# Shaping a minibinder against a bacterial deaminase

Our starting design was an 82-residue minibinder that lay against its target, a bacterial 2-iminobutanoate/2-iminopropanoate deaminase, along two of its own helices. All the structures and binding effects we will discuss came from computation, and none was tested by experiment.

Target sequence: MSTAVSAQHPYRPAVRAGQFVFVSGALSVDRDYVPVPGRVEALDAAADRMLERLATAGGGLDDVVKLTYFVTDLSLREEANRQFERLFAVARPARTFVEVSALPYGATVEIDAIACLTAEPGAVGE

Starting design: MSEAERKFIAEFHDEVLASMRALIEELRALKASGDRDPDKVSWLEFRINRKDELLRRYLKALGVSSEAYEEAKRAKEEVFAQ

On the binder's first helix, Glu11 and Glu15 formed salt bridges with the target's Arg82, and Glu15 also reached Arg86. Between them, Phe12 rested on the target's Glu85 and Arg86.

The second helix began at a target loop, where the binder's Asp39 and Lys40 paired with Arg31 and Asp32. It then crossed a target helix: Trp43 lay over Asp48, Arg49 and Glu52, Phe46 over Leu51 and Glu52, and the basic Arg47, Arg50 and Lys51 faced the acids Asp44 and Asp48. Farther along, the binder's Leu54, Arg57 and Tyr58 met the target's Leu87, Asp62 and Arg86, respectively.

Each candidate carried one substitution in the binder and was compared with the running best.

## 1. K40A

We began with K40A, which was predicted to be harmful. The binder's Lys40 had formed a salt bridge with Asp32 in the target loop, something a short, uncharged alanine cannot do. The candidate could not be placed reliably on the target, and the starting design remained the running best.

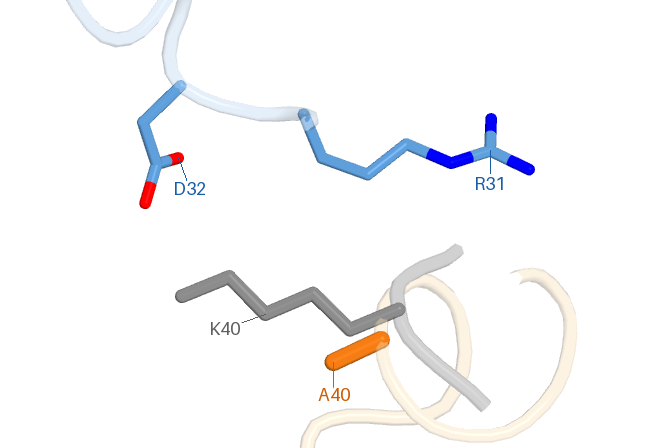
K40A beside the target's Arg31 and Asp32, with the old side chain in gray, the new one in orange and target residues in blue. In every panel, a dashed line is a polar contact in that particular model; the discussion ignores those that don't recur across predictions.

## 2. F12Y

With F12Y, the modelled interface improved. Tyrosine kept the phenylalanine's packing against the target's Glu85 and Arg86, and its hydroxyl added a hydrogen bond to Glu85, a plausible source of the gain. Elsewhere, the binder's Arg47 picked up contact with the target's Ala45, and Lys51 formed a salt bridge with Asp48. This candidate became the running best.

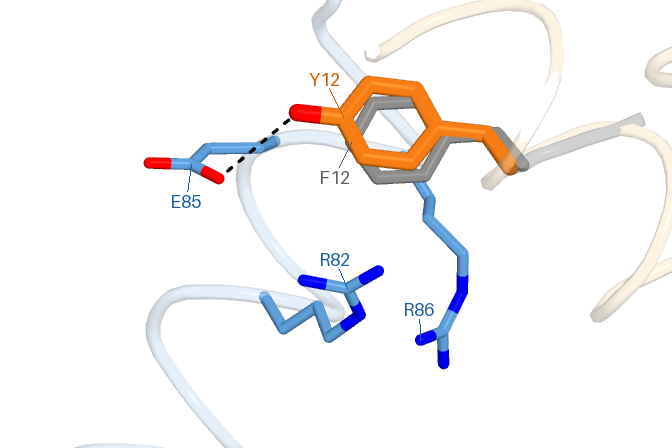
F12Y with the target's Arg82, Glu85 and Arg86.

## 3. E15Q

The E15Q candidate scored far below the running best. The binder's Glu15 had paired with the target's Arg82 and Arg86, and with glutamine no dependable binding arrangement emerged. Since the two side chains are nearly the same size, the negative charge was probably what mattered. Glu15 stayed.

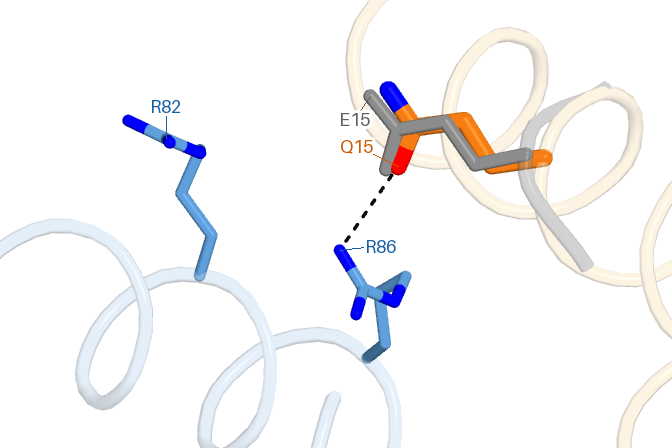
E15Q with the target's Arg82 and Arg86.

## 4. R57I

The R57I candidate was predicted to bind more weakly. Arginine had formed a salt bridge with the target's Asp62, whereas isoleucine only grazed Val90. The binder's Arg47 also lost contact with the target's Ala45. A branched, nonpolar side chain may have fitted poorly near that acid, and Arg57 was retained.

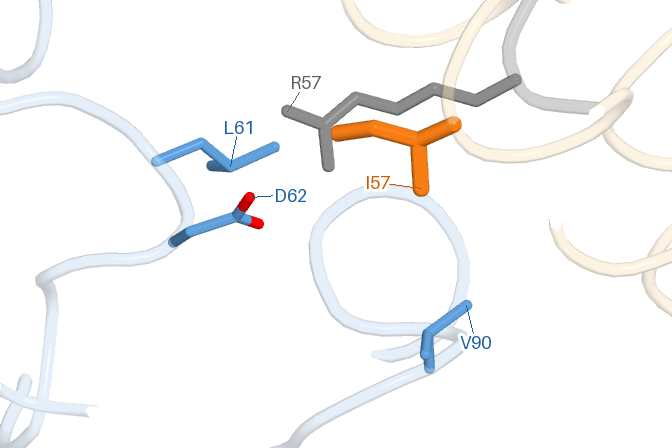
R57I with the target's Leu61, Asp62 and Val90.

## 5. R47F

R47F was predicted to be very harmful. The binder's Arg47 had rested on the target's Ala45 and Asp48 while pairing with the latter's charge. Phenylalanine offers bulk but no counter-charge, which likely suited this acidic surface badly. The candidate's position on the target was uncertain, and we kept the arginine.

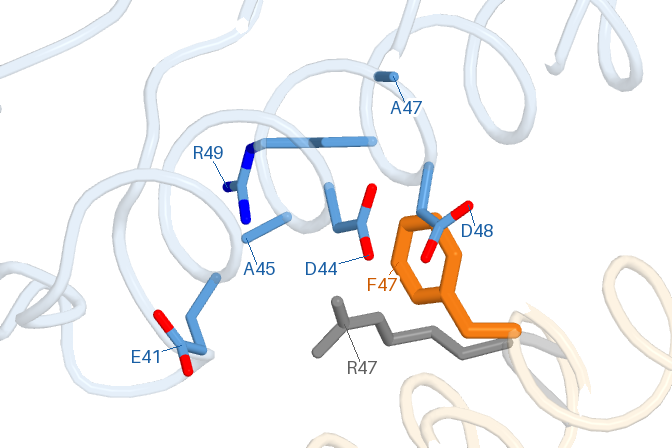
R47F laid onto the earlier design's pose, with the target's Glu41, Asp44, Ala45, Ala47, Asp48 and Arg49.

## 6. F46V

Under F46V, the modelled interface deteriorated sharply. The binder's phenylalanine ring had covered the target's Leu51 and Glu52, and the valine version yielded no trustworthy complex. Valine is also hydrophobic, but it was probably too short to cover that surface, and it is less comfortable in a helix. Phe46 remained.

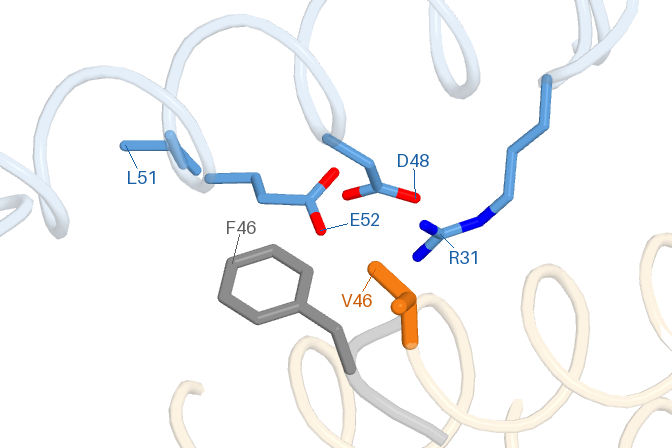
F46V with the target's Arg31, Asp48, Leu51 and Glu52.

## 7. Y12E

Y12E produced a candidate that scored well below the running best. Glutamate touched the target's Arg86 and formed a salt bridge with it, but gave up the tyrosine's packing and hydrogen bond with Glu85. It also brought a negative charge near that acid. The new ion pair apparently could not make up for the ring and its hydroxyl, so Tyr12 stayed.

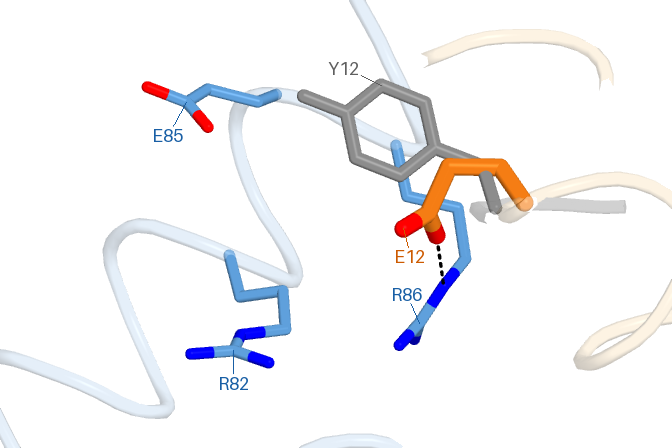
Y12E with the target's Arg82, Glu85 and Arg86.

## 8. K51R

The K51R candidate was predicted to bind much more tightly. In the running best, the binder's Lys51 paired with the target's Asp48; arginine engaged Asp44 as well. Its broad guanidinium group presumably spanned acids a helical turn apart better than lysine's single amino group. The binder's Tyr12 and Glu15 also gained packing against the target's Arg82 and Arg86, respectively, while Arg47 lost its contact with Ala45. We carried Arg51 forward alongside Tyr12.

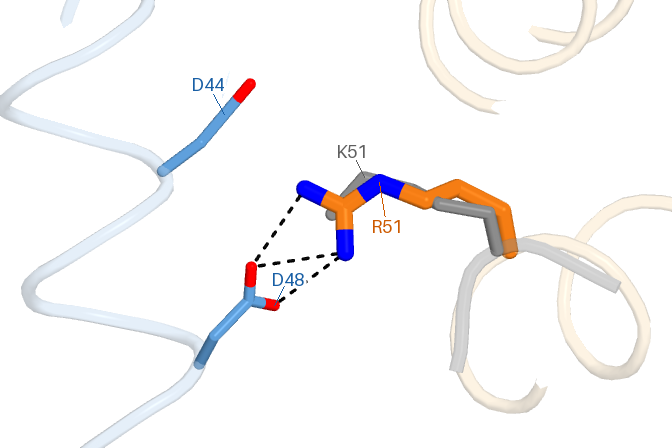
K51R with the target's Asp44 and Asp48.

## 9. L54A

For L54A, the prediction was strongly harmful. The binder's Leu54 had nestled against the target's Leu87, while alanine made no lasting contact. Trimming the side chain likely left a gap at a hydrophobic spot, and the leucine was kept.

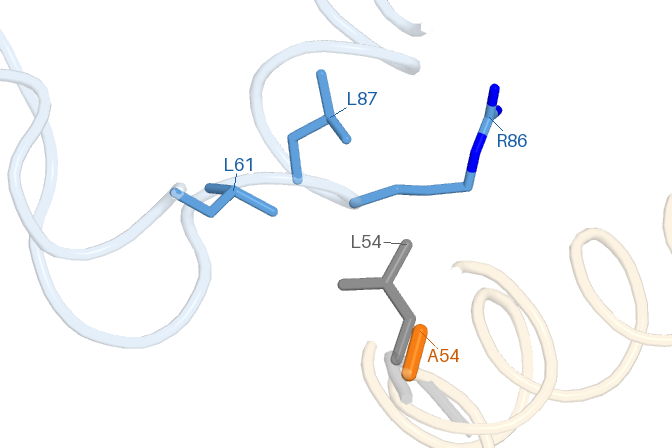
L54A with the target's Leu61, Arg86 and Leu87.

## 10. Y58D

The modelled interface deteriorated with Y58D. The binder's Tyr58 had hydrogen-bonded to the backbone of the target's Arg86; aspartate, probably too short to do so, held no consistent contact. On the binder's other helix, Glu11 lost its salt bridge with the target's Arg82, and Tyr12 lost packing against Glu85 and Ala89. The running best was unchanged.

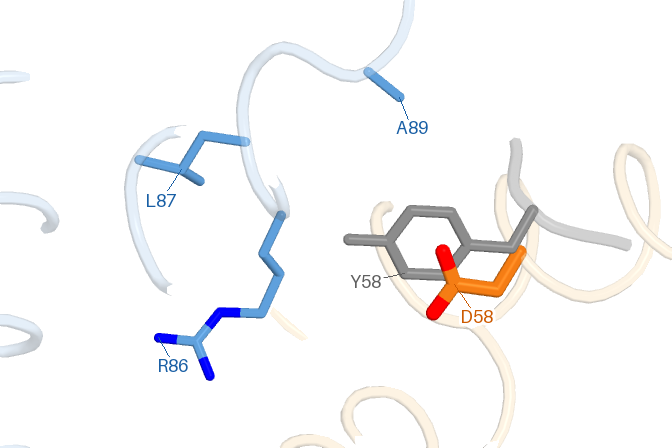
Y58D with the target's Arg86, Leu87 and Ala89.

## 11. R50I

R50I was predicted to be helpful. By this stage, the binder's Arg50 no longer showed its original salt bridge with the target's Asp48 and simply leaned on Leu51. Isoleucine preserved that packing, and the binder's Arg57 gained contact with the target's Leu61. A compact hydrophobic side chain plausibly made a better neighbour for leucine than a flexible, charged one. Ile50 joined Tyr12 and Arg51 in the running best.

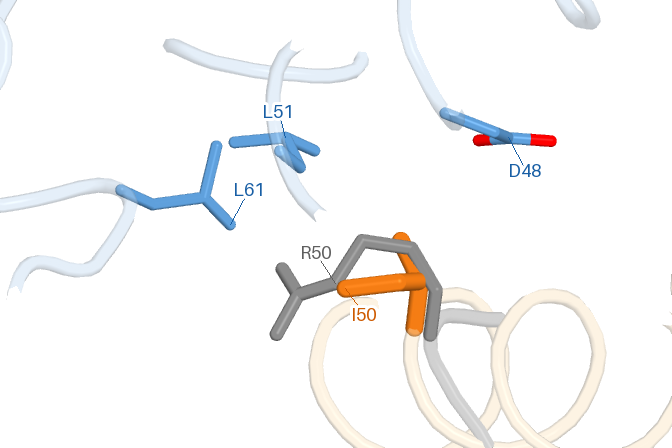
R50I with the target's Asp48, Leu51 and Leu61.

## 12. R51F

With R51F, the candidate was predicted to bind far more weakly. The binder's Arg51 had paired with the target's Asp44 and Asp48, and once phenylalanine replaced it, the complex could not be modelled with confidence. Together with the lysine comparison, this suggested a need for positive charge, preferably from arginine. Arg51 stayed.

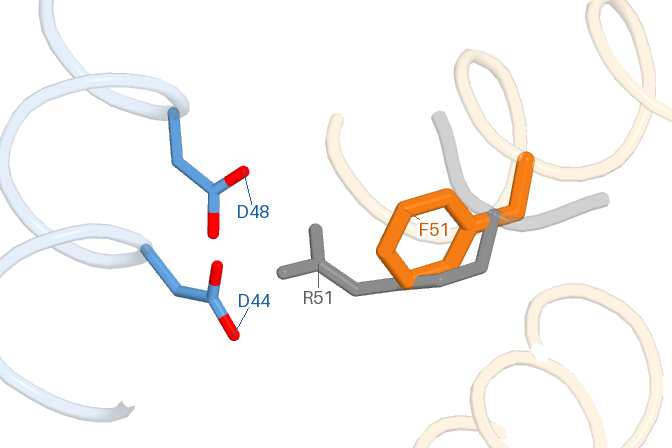
R51F with the target's Asp44 and Asp48.

## 13. R47M

The R47M candidate fell far below the running best in score. Methionine still lay against the target's Asp48 but could not replace the arginine's salt bridge. The binder's Arg51 also lost its pairing with the target's Asp44, and Val16 its contact with Arg86. Neither an aromatic nor a flexible neutral side chain had served here, which pointed to the charge as essential. We retained Arg47.

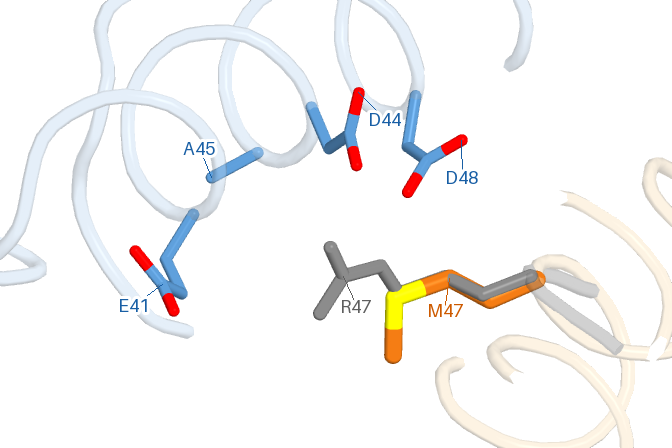
R47M with the target's Glu41, Asp44, Ala45 and Asp48.

## 14. R57G

R57G was predicted to be harmless, scoring about level with the running best. Yet the binder's Arg57 had touched the target's Leu61 and paired with Asp62, and glycine maintained neither interaction. Those contacts therefore seemed dispensable. The earlier penalty for isoleucine may have reflected its own poor fit, although it was tested in a different background. With no gain, Arg57 remained.

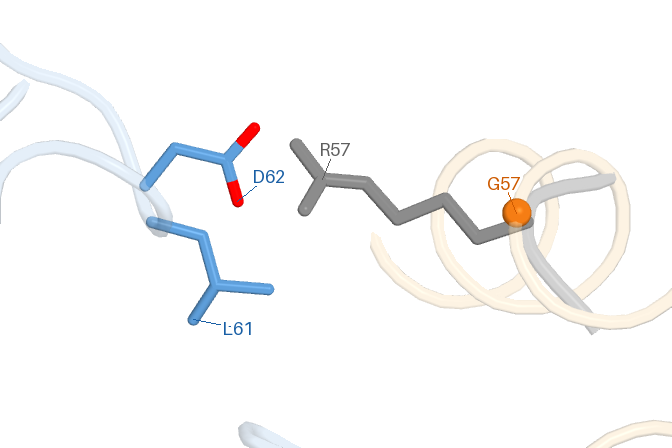
R57G with the target's Leu61 and Asp62.

## 15. Y58E

The Y58E candidate scored below the running best. Although longer than aspartate, glutamate likewise failed to replace the tyrosine's hydrogen bond to the target's Arg86 backbone or find another stable contact. The binder's Phe8 and Ile50 gained packing on the target's Glu85 and Asp48, but Tyr12 came away from Ala89 and Arg57 from Leu61. Tyr58 was kept.

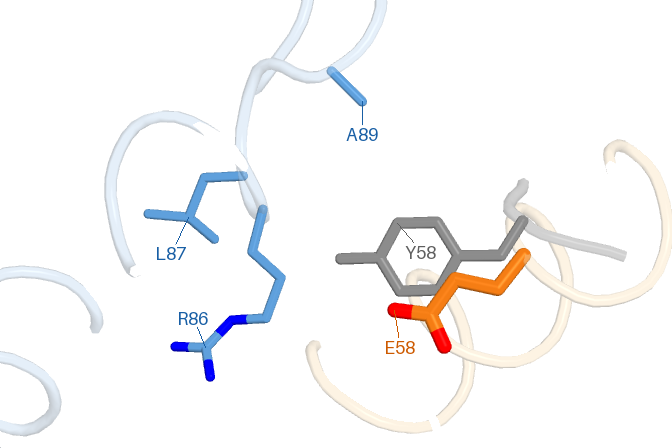
Y58E with the target's Arg86, Leu87 and Ala89.

## 16. L54F

L54F made the modelled interface deteriorate markedly. The binder's Leu54 now sat against the target's Leu61 and Leu87, but phenylalanine settled on neither, and the binder's Arg57 also lost touch with Leu61. With both a smaller and a larger hydrophobic residue faring badly, this spot appeared to select for shape. Leucine stayed.

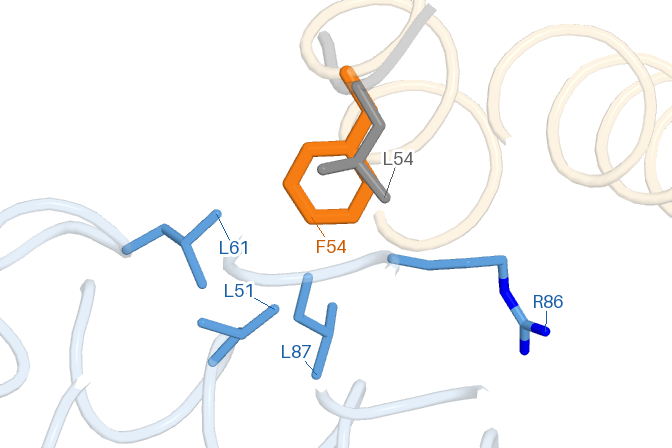
L54F with the target's Leu51, Leu61, Arg86 and Leu87.

## 17. Y58M

Much weaker binding was predicted for Y58M. Methionine rested on the target's Arg86 but lacked the tyrosine's hydrogen bond to its backbone. The binder's Tyr12, Glu15 and Arg57 lost packing on the target's Ala89, Arg86 and Leu61, respectively. Every replacement here had removed that bond and disturbed the first helix's contacts, suggesting that tyrosine helped seat the binder. The contacts did not clearly explain the size of methionine's penalty. Tyr58 remained.

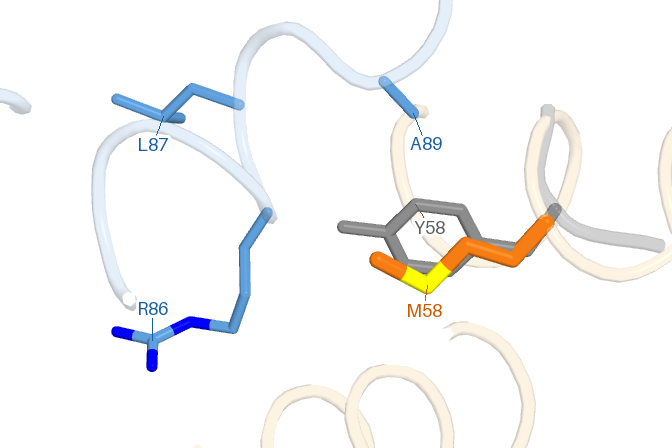
Y58M with the target's Arg86, Leu87 and Ala89.

## 18. D39Y

D39Y was predicted to be harmful. The binder's Asp39 had formed a salt bridge with the target's Arg31, which tyrosine merely brushed. Next door, the binder's Lys40 lost its pairing with the target's Asp32, so the neighbouring ion pairs may have supported each other. Asp39 was retained.

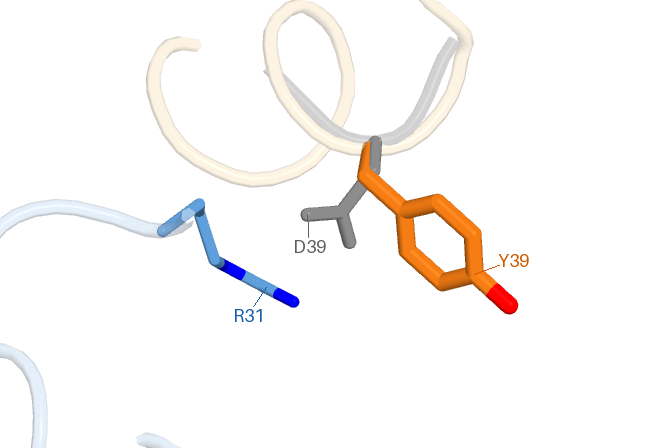
D39Y with the target's Arg31.

## What the predictions favor for this target

The best design overall was candidate 11, which combined F12Y, K51R and R50I. It was predicted to bind much more tightly than the starting design, and its interface was modelled with confidence.

Final design: MSEAERKFIAEYHDEVLASMRALIEELRALKASGDRDPDKVSWLEFRINIRDELLRRYLKALGVSSEAYEEAKRAKEEVFAQ

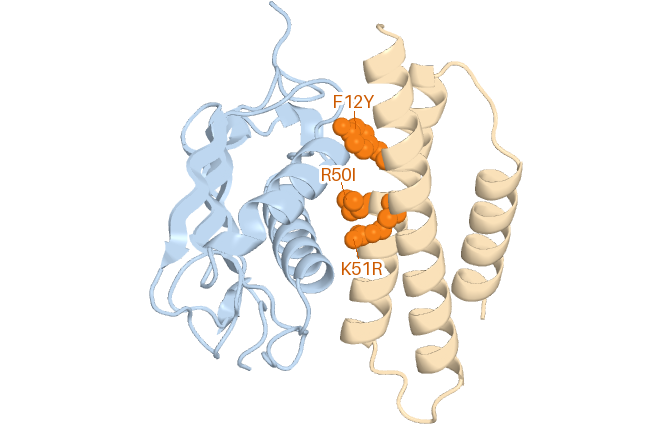
The whole final complex, with the target in pale blue, the binder in pale orange and the side chains that differ from the start as orange spheres.

The predictions favored matching the target's charges patch by patch. Its Asp44 and Asp48 called for arginines at binder positions 47 and 51, and its Arg82 and Arg86 for glutamate at position 15. Its Arg31–Asp32 loop was best met by the binder's Asp39 and Lys40. Every neutral replacement tried at these positions scored lower.

Between those charges, the models favored well-fitted hydrophobic side chains: the binder's Phe46 and Ile50 over the target's Leu51, and Leu54 against Leu61 and Leu87. Tyrosines at binder positions 12 and 58 supplied hydrogen bonds to the target's Glu85 and Arg86 backbone. The binder's Trp43 and Glu11 also sat in the interface but were never varied, while position 57 tolerated glycine though not isoleucine.

The predictions thus argued against neutralizing the key charges, shrinking the binder's Phe46, resizing Leu54, or trading either interface tyrosine for an acid, or Tyr58 for methionine. They favored keeping existing contacts while refining the side chains that made them.